Q: The target is a bacterial nuclear transport factor 2 family protein, with this sequence: MATDAEIARIEAVLNEFHAAASHADEARYLALLSPEAVLLGTDGGERWAGEAYRSFIHSYFSRGIGWTYVPSQRSVELAADGRTAWFDERLENESYGACRGTGVLQVRDNEWKIEHYNLSVPIPNQIAEEVVSRIRETSESR

The starting antibody Fv, numbered sequentially along each chain, is: VH: QVQLQQSGTELKKPGASVKISCKATGYTTRYNLEEWIKQRPGHGLEWIGEIVPFFGQTNYNENFKGKATFTANTSSNTVYMQLSSLTSEDSAVYYCARYDPQEIAFYWGQGTLVTVSA VL: DIVMTQSQKFMSTSVGDRVSVTCKASQNVDKGFAWYQEKPGQSPKTLIYSATNLLSGVPDRFTGSASGTDFTLTITNVQSEDLAEYFCQQAYKVPVTFGGGTKLEIK

A model of the two together, with the target as the first chain:
Amino acid sequence: MATDAEIARIEAVLNEFHAAASHADEARYLALLSPEAVLLGTDGGERWAGEAYRSFIHSYFSRGIGWTYVPSQRSVELAADGRTAWFDERLENESYGACRGTGVLQVRDNEWKIEHYNLSVPIPNQIAEEVVSRIRETSESR
Amino acid sequence: QVQLQQSGTELKKPGASVKISCKATGYTTRYNLEEWIKQRPGHGLEWIGEIVPFFGQTNYNENFKGKATFTANTSSNTVYMQLSSLTSEDSAVYYCARYDPQEIAFYWGQGTLVTVSA
Amino acid sequence: DIVMTQSQKFMSTSVGDRVSVTCKASQNVDKGFAWYQEKPGQSPKTLIYSATNLLSGVPDRFTGSASGTDFTLTITNVQSEDLAEYFCQQAYKVPVTFGGGTKLEIK
Repeated sequence: MATDAEIARIEAVLNEFHAAASHADEARYLALLSPEAVLLGTDGGERWAGEAYRSFIHSYFSRGIGWTYVPSQRSVELAADGRTAWFDERLENESYGACRGTGVLQVRDNEWKIEHYNLSVPIPNQIAEEVVSRIRETSESR
Repeated sequence: QVQLQQSGTELKKPGASVKISCKATGYTTRYNLEEWIKQRPGHGLEWIGEIVPFFGQTNYNENFKGKATFTANTSSNTVYMQLSSLTSEDSAVYYCARYDPQEIAFYWGQGTLVTVSA
Repeated sequence: DIVMTQSQKFMSTSVGDRVSVTCKASQNVDKGFAWYQEKPGQSPKTLIYSATNLLSGVPDRFTGSASGTDFTLTITNVQSEDLAEYFCQQAYKVPVTFGGGTKLEIK
């Protein structure tokens, strides 16, 4: 079906996004982003958009510094107009363990481009109170 | 605002080593690049290399491989540069600097004077 | 290595003047280019990053411009506190390299 084909294209873009980052392949990575693309990192202060995002990527990838997130359990939803999609996925990273990726893609010039990618480390409920307490201590010491 | 504080002036004899510290205060991200720069009269500014403290990954200018070694203590937001086998050519002011992509700004430390003399 | 060339080592000007400090990169550095100011007895301070962007807190009489591999720092309405050495830098490709500097004297 046409919807299944578009979902497959979106899946390919997201897989390529993580593969490019893992190989520190700047050209391959930047080609997947819209001009206004936003990346949110795991720290609340980490937001890169537009030229700042591309500069951040260049600063690292040109030095051969990449990162590896292995995606699984991805869910992709296509908007009714067929030109916007959103997703969520599980990620595995050697340093952070289990993470979550979410974001938005949009068709630009007949290609799916990433508009927004949010990377987070979910907090398990059984330690949430302890984590919140430690976060508050960090904010108060600032 | 990130502020960088370097350790103080060093007086050393040829053949010794020196370790310069650079402590960051204020908000930092794990993706900051910490750069080291040498300044001598008549030689301008020379890039020694860089470290990404969170990853421990380093890049050295070929001219400083074997001379400079970078390390980091992420719990104290401090990076270090050790210079080995000191000679008079190592007498210089050494700067640490940080690029913070989120603020799109470079921040320089105050400099550390190293003097090597017999 | 990318060579950064500041052909003028010394410039003299007067308060109120307009001056331009130039820097040429030996190859494309895209926007990985910055201008620094080093006043006597002080550490370098960033003026311009990404070739043309004025750092917050730097007076707007400083401007950066670029044409291909030619970069220009322009100071309008020069003030006595602008007495300094000005360096260009590329950080597009390692090793990071600096220009030789331009000393600006205010008469």

A: All structures and effects on binding here come from prediction, so they are presumably reasonable guesses rather than measurements.

Q: The first mutant is VL Y92R. In CDR-L3, Tyr92 rests against the target's His58 and shares a backbone hydrogen bond with it. What does arginine do?

A: The mutant is expected to be a weaker binder, so Tyr92 stays. No reliable binding pose emerges. Arginine could still offer the backbone bond, so the loss probably concerns the side chain, with a flat ring suiting histidine better than a flexible, charged group.

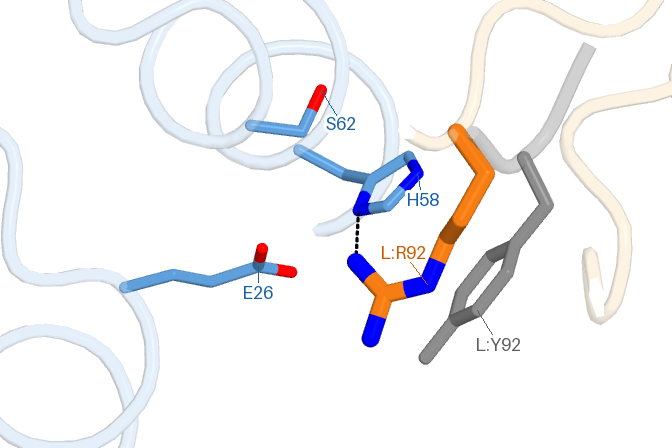
VL Y92R near target Glu26, His58 and Ser62, with the old side chain gray, the new one orange and target residues blue. Dashes in these pictures mark polar contacts in a single prediction; the description keeps to bonds found in a majority of the models.

Q: What about VH Y27H, N32W and Q102D together? In CDR-H1, Tyr27 hydrogen bonds to target Asp43 and Asn32 grazes target Tyr60. In CDR-H3, Gln102 lies against target Trp48.

A: This too is expected to be a weaker binder, and the parent sequence stands. Its placement on the target is uncertain. A charged aspartate may sit poorly beside Trp48, but the three mutations cannot be judged separately.

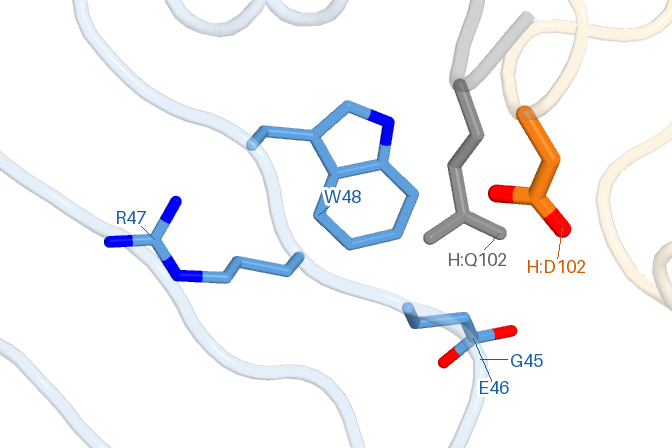
VH Q102D with target Gly45, Glu46, Arg47 and Trp48.

Q: And VH Q102V alone, replacing that glutamine against Trp48?

A: A much stronger binder is expected, and it becomes the parent sequence. Val102 contacts the target's Ala52. VH Pro101 gains a backbone hydrogen bond to Ser59 and contact with Tyr60, and VH Tyr99 reaches Arg63, while VH Tyr27 loses its bond to Asp43. The short, nonpolar valine seems to let CDR-H3 settle more closely along the target's helix.

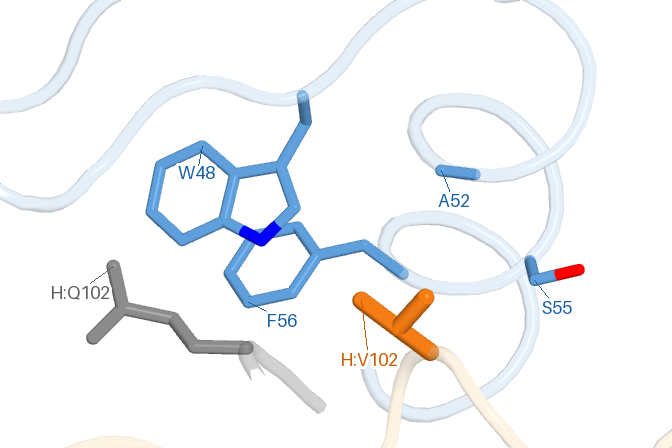
VH Q102V with target Trp48, Ala52, Ser55 and Phe56, the old binder overlaid on the new pose.

Q: VH Tyr27 now has no lasting contact with the target. How does Y27P fare?

A: It is expected to be a weaker binder than the parent sequence and is dropped. Pro27 makes no lasting contact either. VH Val102 gains a backbone hydrogen bond to Ser55, and VH Leu33 loses touch with Arg63. The contacts give no clear explanation, though proline may distort CDR-H1.

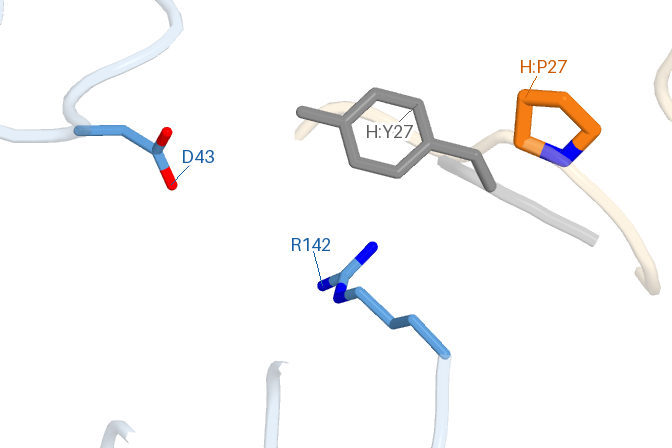
VH Y27P with target Asp43 and Arg142.

Q: VH Leu33, in CDR-H1, sits against the target's Tyr60 and Arg63. What happens with L33Y?

A: The result is expected to be a much weaker binder, so leucine remains. The prediction finds no convincing pose. Tyrosine's bulk or its hydroxyl could be hard to accommodate here.

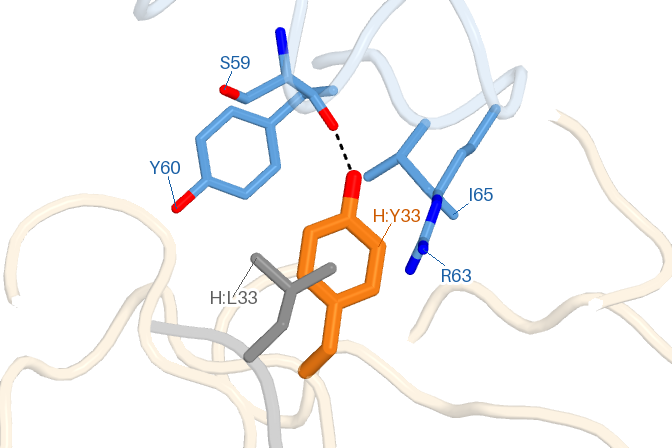
VH L33Y with target Ser59, Tyr60, Arg63 and Ile65.

Q: What does VL Y92K do, putting lysine where the tyrosine meets target His58?

A: This mutant is expected to be a far weaker binder and is set aside. It has no dependable pose. Both positively charged replacements lose to tyrosine, which supports the idea that His58 favors a neutral ring beside it.

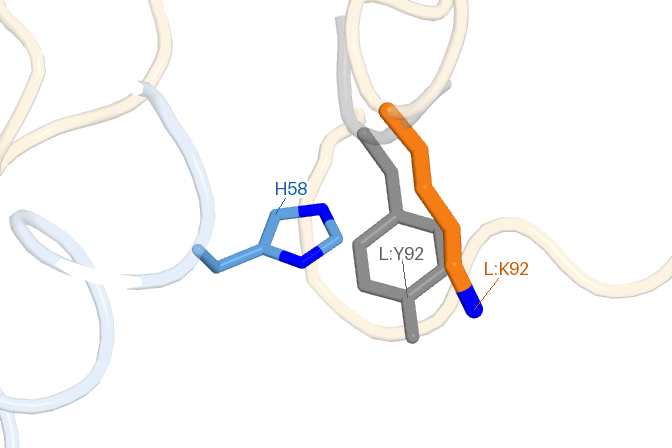
VL Y92K with target His58.

Q: How about VH L33Q, at the leucine touching target Tyr60 and Arg63?

A: Again a much weaker binder is expected, and Leu33 stays. No clear binding arrangement is found. Glutamine is close to leucine in size, so the trouble it shares with tyrosine may be a polar group in a spot that favors hydrocarbon.

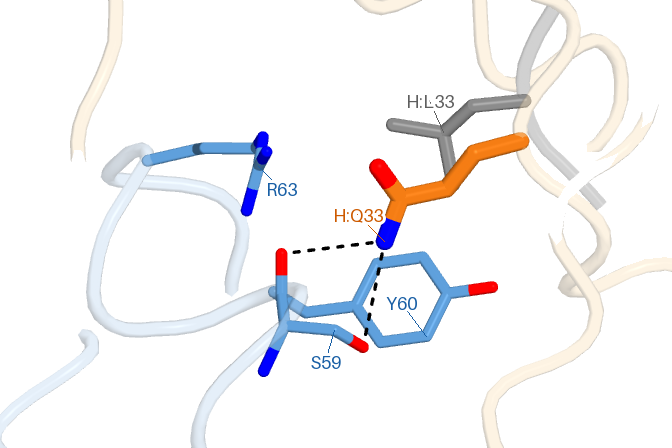
VH L33Q with target Ser59, Tyr60 and Arg63.

Q: Another mutant combines VH Y31V, N32W and V102H. Tyr31 in CDR-H1 nestles against target Glu46, Trp48, Phe56 and Tyr60, with a backbone hydrogen bond to Tyr60. Asn32 brushes Tyr60, and Val102 touches Ala52. What is the outcome?

A: The combination is expected to be a far weaker binder, leaving the parent sequence unchanged. Its pose is unresolved. Valine would fill much less of the aromatic patch than Tyr31, but the larger residues at 32 and 102 could also be responsible.

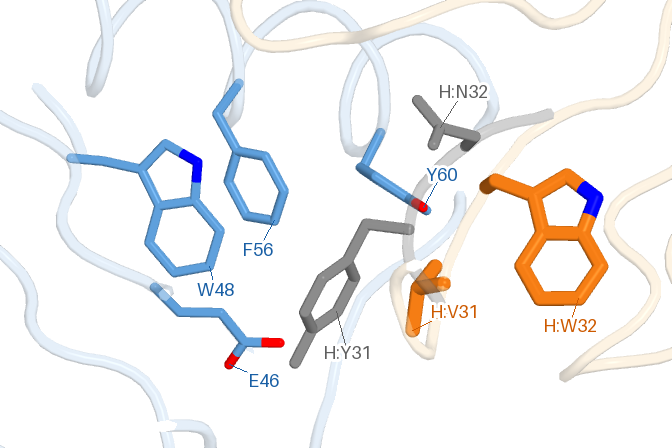
VH Y31V and N32W with target Glu46, Trp48, Phe56 and Tyr60, the mutant overlaid on the earlier design's pose.

Q: In CDR-H3, VH Tyr99 hydrogen bonds to target Ser59 and leans on both Ser59 and Arg63. What about Y99D?

A: It is expected to be a much weaker binder, so Tyr99 is kept. No trustworthy pose appears. Aspartate might seem a natural partner for arginine, but it is probably too short to replace the ring's contacts, and it adds negative charge where VH Glu50 already pairs with Arg63.

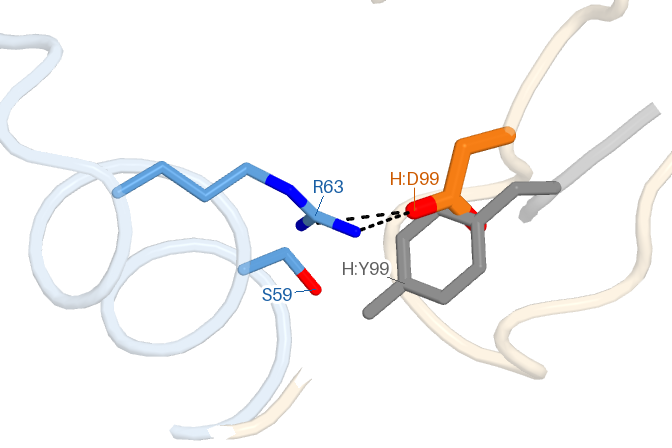
VH Y99D with target Ser59 and Arg63.

Q: Consider VH V52D, Q57S and P101F. In CDR-H2, Val52 and Gln57 touch target Ile65, and Gln57 hydrogen bonds to the backbone of Arg63. Pro101 contacts target Phe56 and Tyr60, with a backbone hydrogen bond to Ser59. How do they fare together?

A: A far weaker binder is expected, and none is carried forward. Asp52 leaves Ile65 and only skims Tyr60. Ser57 still touches Ile65 but lacks the hydrogen bond, and Phe101 lies against Phe56, Ser59 and Tyr60. VH Asn32 takes over the backbone bond to Tyr60 from VH Tyr31, VH Phe54 and Phe55 reach Ser95, and VH Arg30 loses its links to Thr42 and Glu46. Placing a charge by the hydrophobic Ile65 is a plausible cause, though this mutant cannot isolate it.

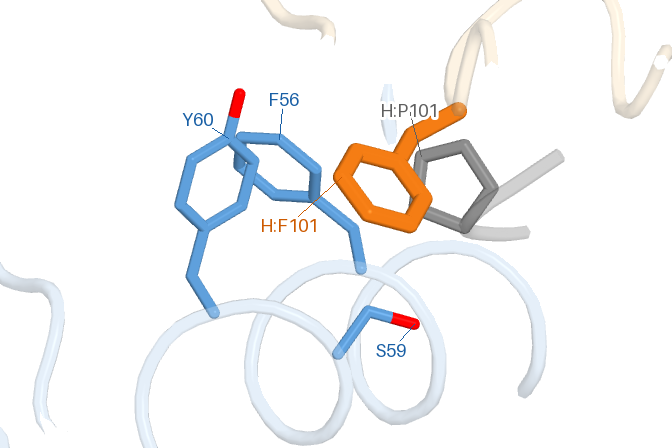
VH P101F with target Phe56, Ser59 and Tyr60.

Q: What does VH Y31G do on its own, at the tyrosine lying against target Glu46, Trp48, Phe56 and Tyr60?

A: The glycine mutant is expected to be a much weaker binder and is discarded. It cannot be placed on the target with confidence. Removing the side chain likely leaves the aromatic patch uncovered and loosens the loop, suggesting that position 31 is an anchor.

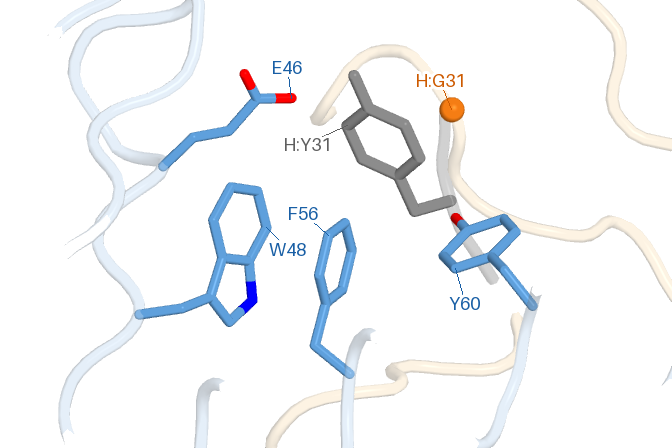
VH Y31G with target Glu46, Trp48, Phe56 and Tyr60.

Q: And VH L33F, again replacing the leucine against target Tyr60 and Arg63?

A: It is expected to be about as strong a binder as the parent sequence, which keeps Leu33. Phe33 holds those contacts and extends to Ser59 and Ile65, while VH Val102 picks up Trp48, all without a clear gain. Since phenylalanine is tolerated, tyrosine's problem was probably its hydroxyl.

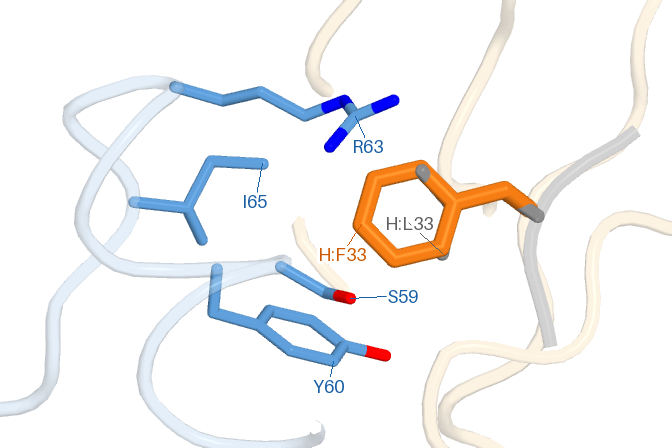
VH L33F with target Ser59, Tyr60, Arg63 and Ile65.

Q: VH Glu35, at the end of CDR-H1, makes only glancing contact with target Arg63. What happens with E35S?

A: A much weaker binder is expected, so Glu35 remains. No firm pose is predicted. Such a faint contact hardly explains this, but the glutamate may attract Arg63 from a distance or support the neighboring loops.

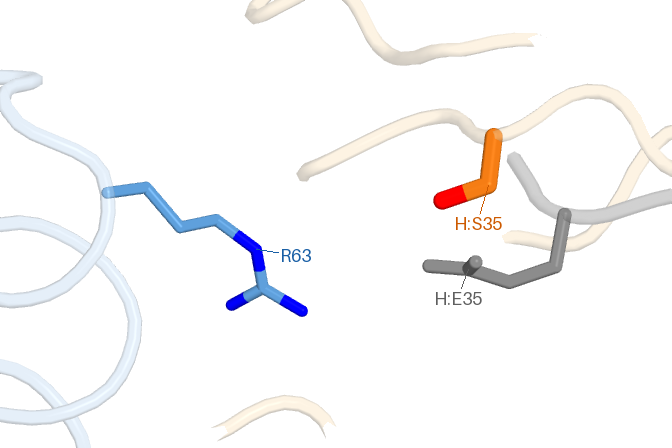
VH E35S with target Arg63.

Q: What about VH Q57R, where the glutamine touches target Ile65 and hydrogen bonds to the Arg63 backbone?

A: This is expected to be neither a stronger nor a weaker binder, and Gln57 stays. Arg57 keeps the Ile65 contact but loses the hydrogen bond, while VH Tyr31 gains one to Glu46. Either long side chain can apparently rest on Ile65, and the original bond seems dispensable.

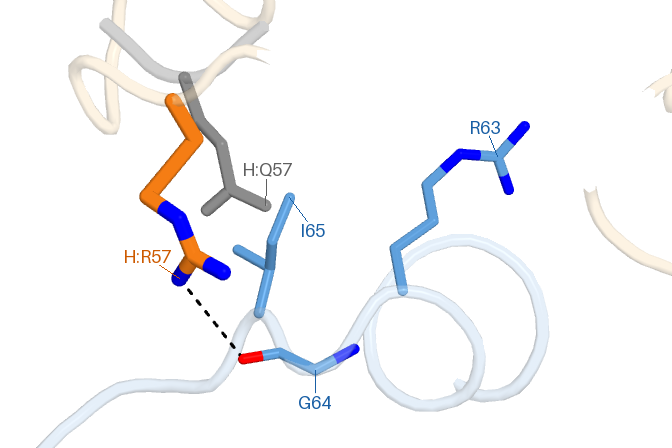
VH Q57R with target Arg63, Gly64 and Ile65.

Q: How does VH Y31W fare? The tyrosine contacts target Glu46, Trp48, Phe56 and Tyr60, and has that backbone bond to Tyr60.

A: The mutant is expected to be a stronger binder and becomes the parent sequence. Trp31 retains these interactions, reaches Trp67 and hydrogen bonds to Glu46, although VL Lys31 loses a salt bridge with Glu51. The larger ring probably fills the aromatic patch better, with its NH offering a donor to the glutamate.

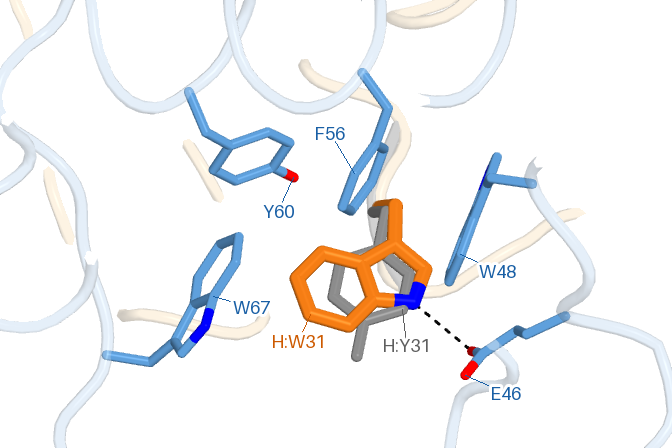
VH Y31W with target Glu46, Trp48, Phe56, Tyr60 and Trp67.

Q: What about VH N32Y, L33F and P101F together? Asn32 grazes target Tyr60, and Leu33 touches Tyr60 and Arg63. Pro101 lies on Phe56 and Tyr60, with its backbone bond to Ser59.

A: A stronger binder is expected, and all three enter the parent sequence. Tyr32 makes a backbone hydrogen bond to Tyr60 in place of VH Trp31. Phe33 contacts Ser59, Tyr60 and Arg63, while Phe101 covers Phe56, Ser59 and Tyr60 and forms a backbone bond to Trp48. VH Val102 gains contact with Glu46 and VL Lys31 with Glu51, but VH Tyr99 lets go of Ser59.

The added rings may jointly fit the surface around Tyr60 better. None can take the credit: L33F alone made little difference, P101F also appeared in a losing combination, and N32Y has no separate test.

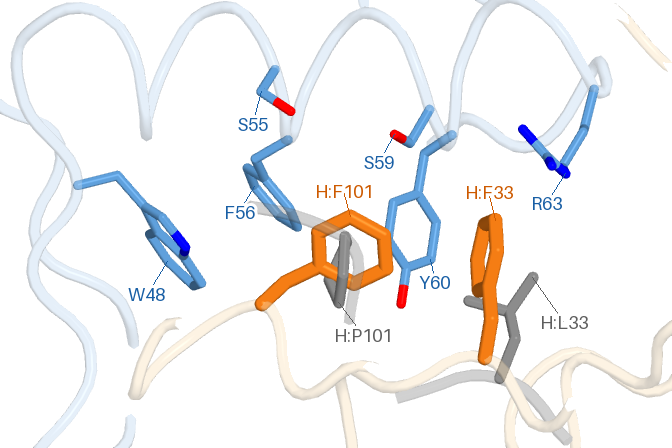
VH P101F and L33F with target Trp48, Ser55, Phe56, Ser59, Tyr60 and Arg63.

Q: Which design is best overall?

A: That last mutant, which is expected to be a much stronger binder than the starting Fv and has a confidently predicted interface. It carries VH Y31W, N32Y, L33F, P101F and Q102V: VH: QVQLQQSGTELKKPGASVKISCKATGYTTRWYFEEWIKQRPGHGLEWIGEIVPFFGQTNYNENFKGKATFTANTSSNTVYMQLSSLTSEDSAVYYCARYDFVEIAFYWGQGTLVTVSA VL: DIVMTQSQKFMSTSVGDRVSVTCKASQNVDKGFAWYQEKPGQSPKTLIYSATNLLSGVPDRFTGSASGTDFTLTITNVQSEDLAEYFCQQAYKVPVTFGGGTKLEIK

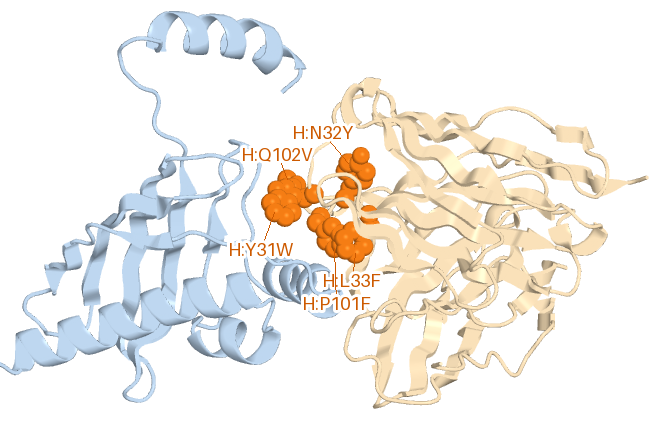
The whole final complex, with the target pale blue, the binder pale orange and side chains that differ from the start as orange spheres.

Q: What does this target want from a binder?

A: The predictions favor nonpolar and aromatic side chains over the target's Trp48, Phe56, Tyr60 and Trp67. VH 31 does best with tryptophan, which also bonds to Glu46. VH 33 takes leucine or phenylalanine, and VH 102 does best with the compact valine. Tyrosine at VH 32 and phenylalanine at VH 101 are supported only as a set with Phe33.

Around this core, the predictions favor keeping VL Tyr92 against His58, along with VH Tyr99 and Glu35. The final model also pairs VH Glu50 with Arg63 and covers Ile65 with VH Val52, Phe55 and Gln57, though arginine does as well at 57.

They argue against removing the ring at VH 31, polar groups at VH 33, positive charge at VL 92, aspartate at VH 99, serine at VH 35 and proline at VH 27. The last two suggest caution even with residues that have little or no contact with the target.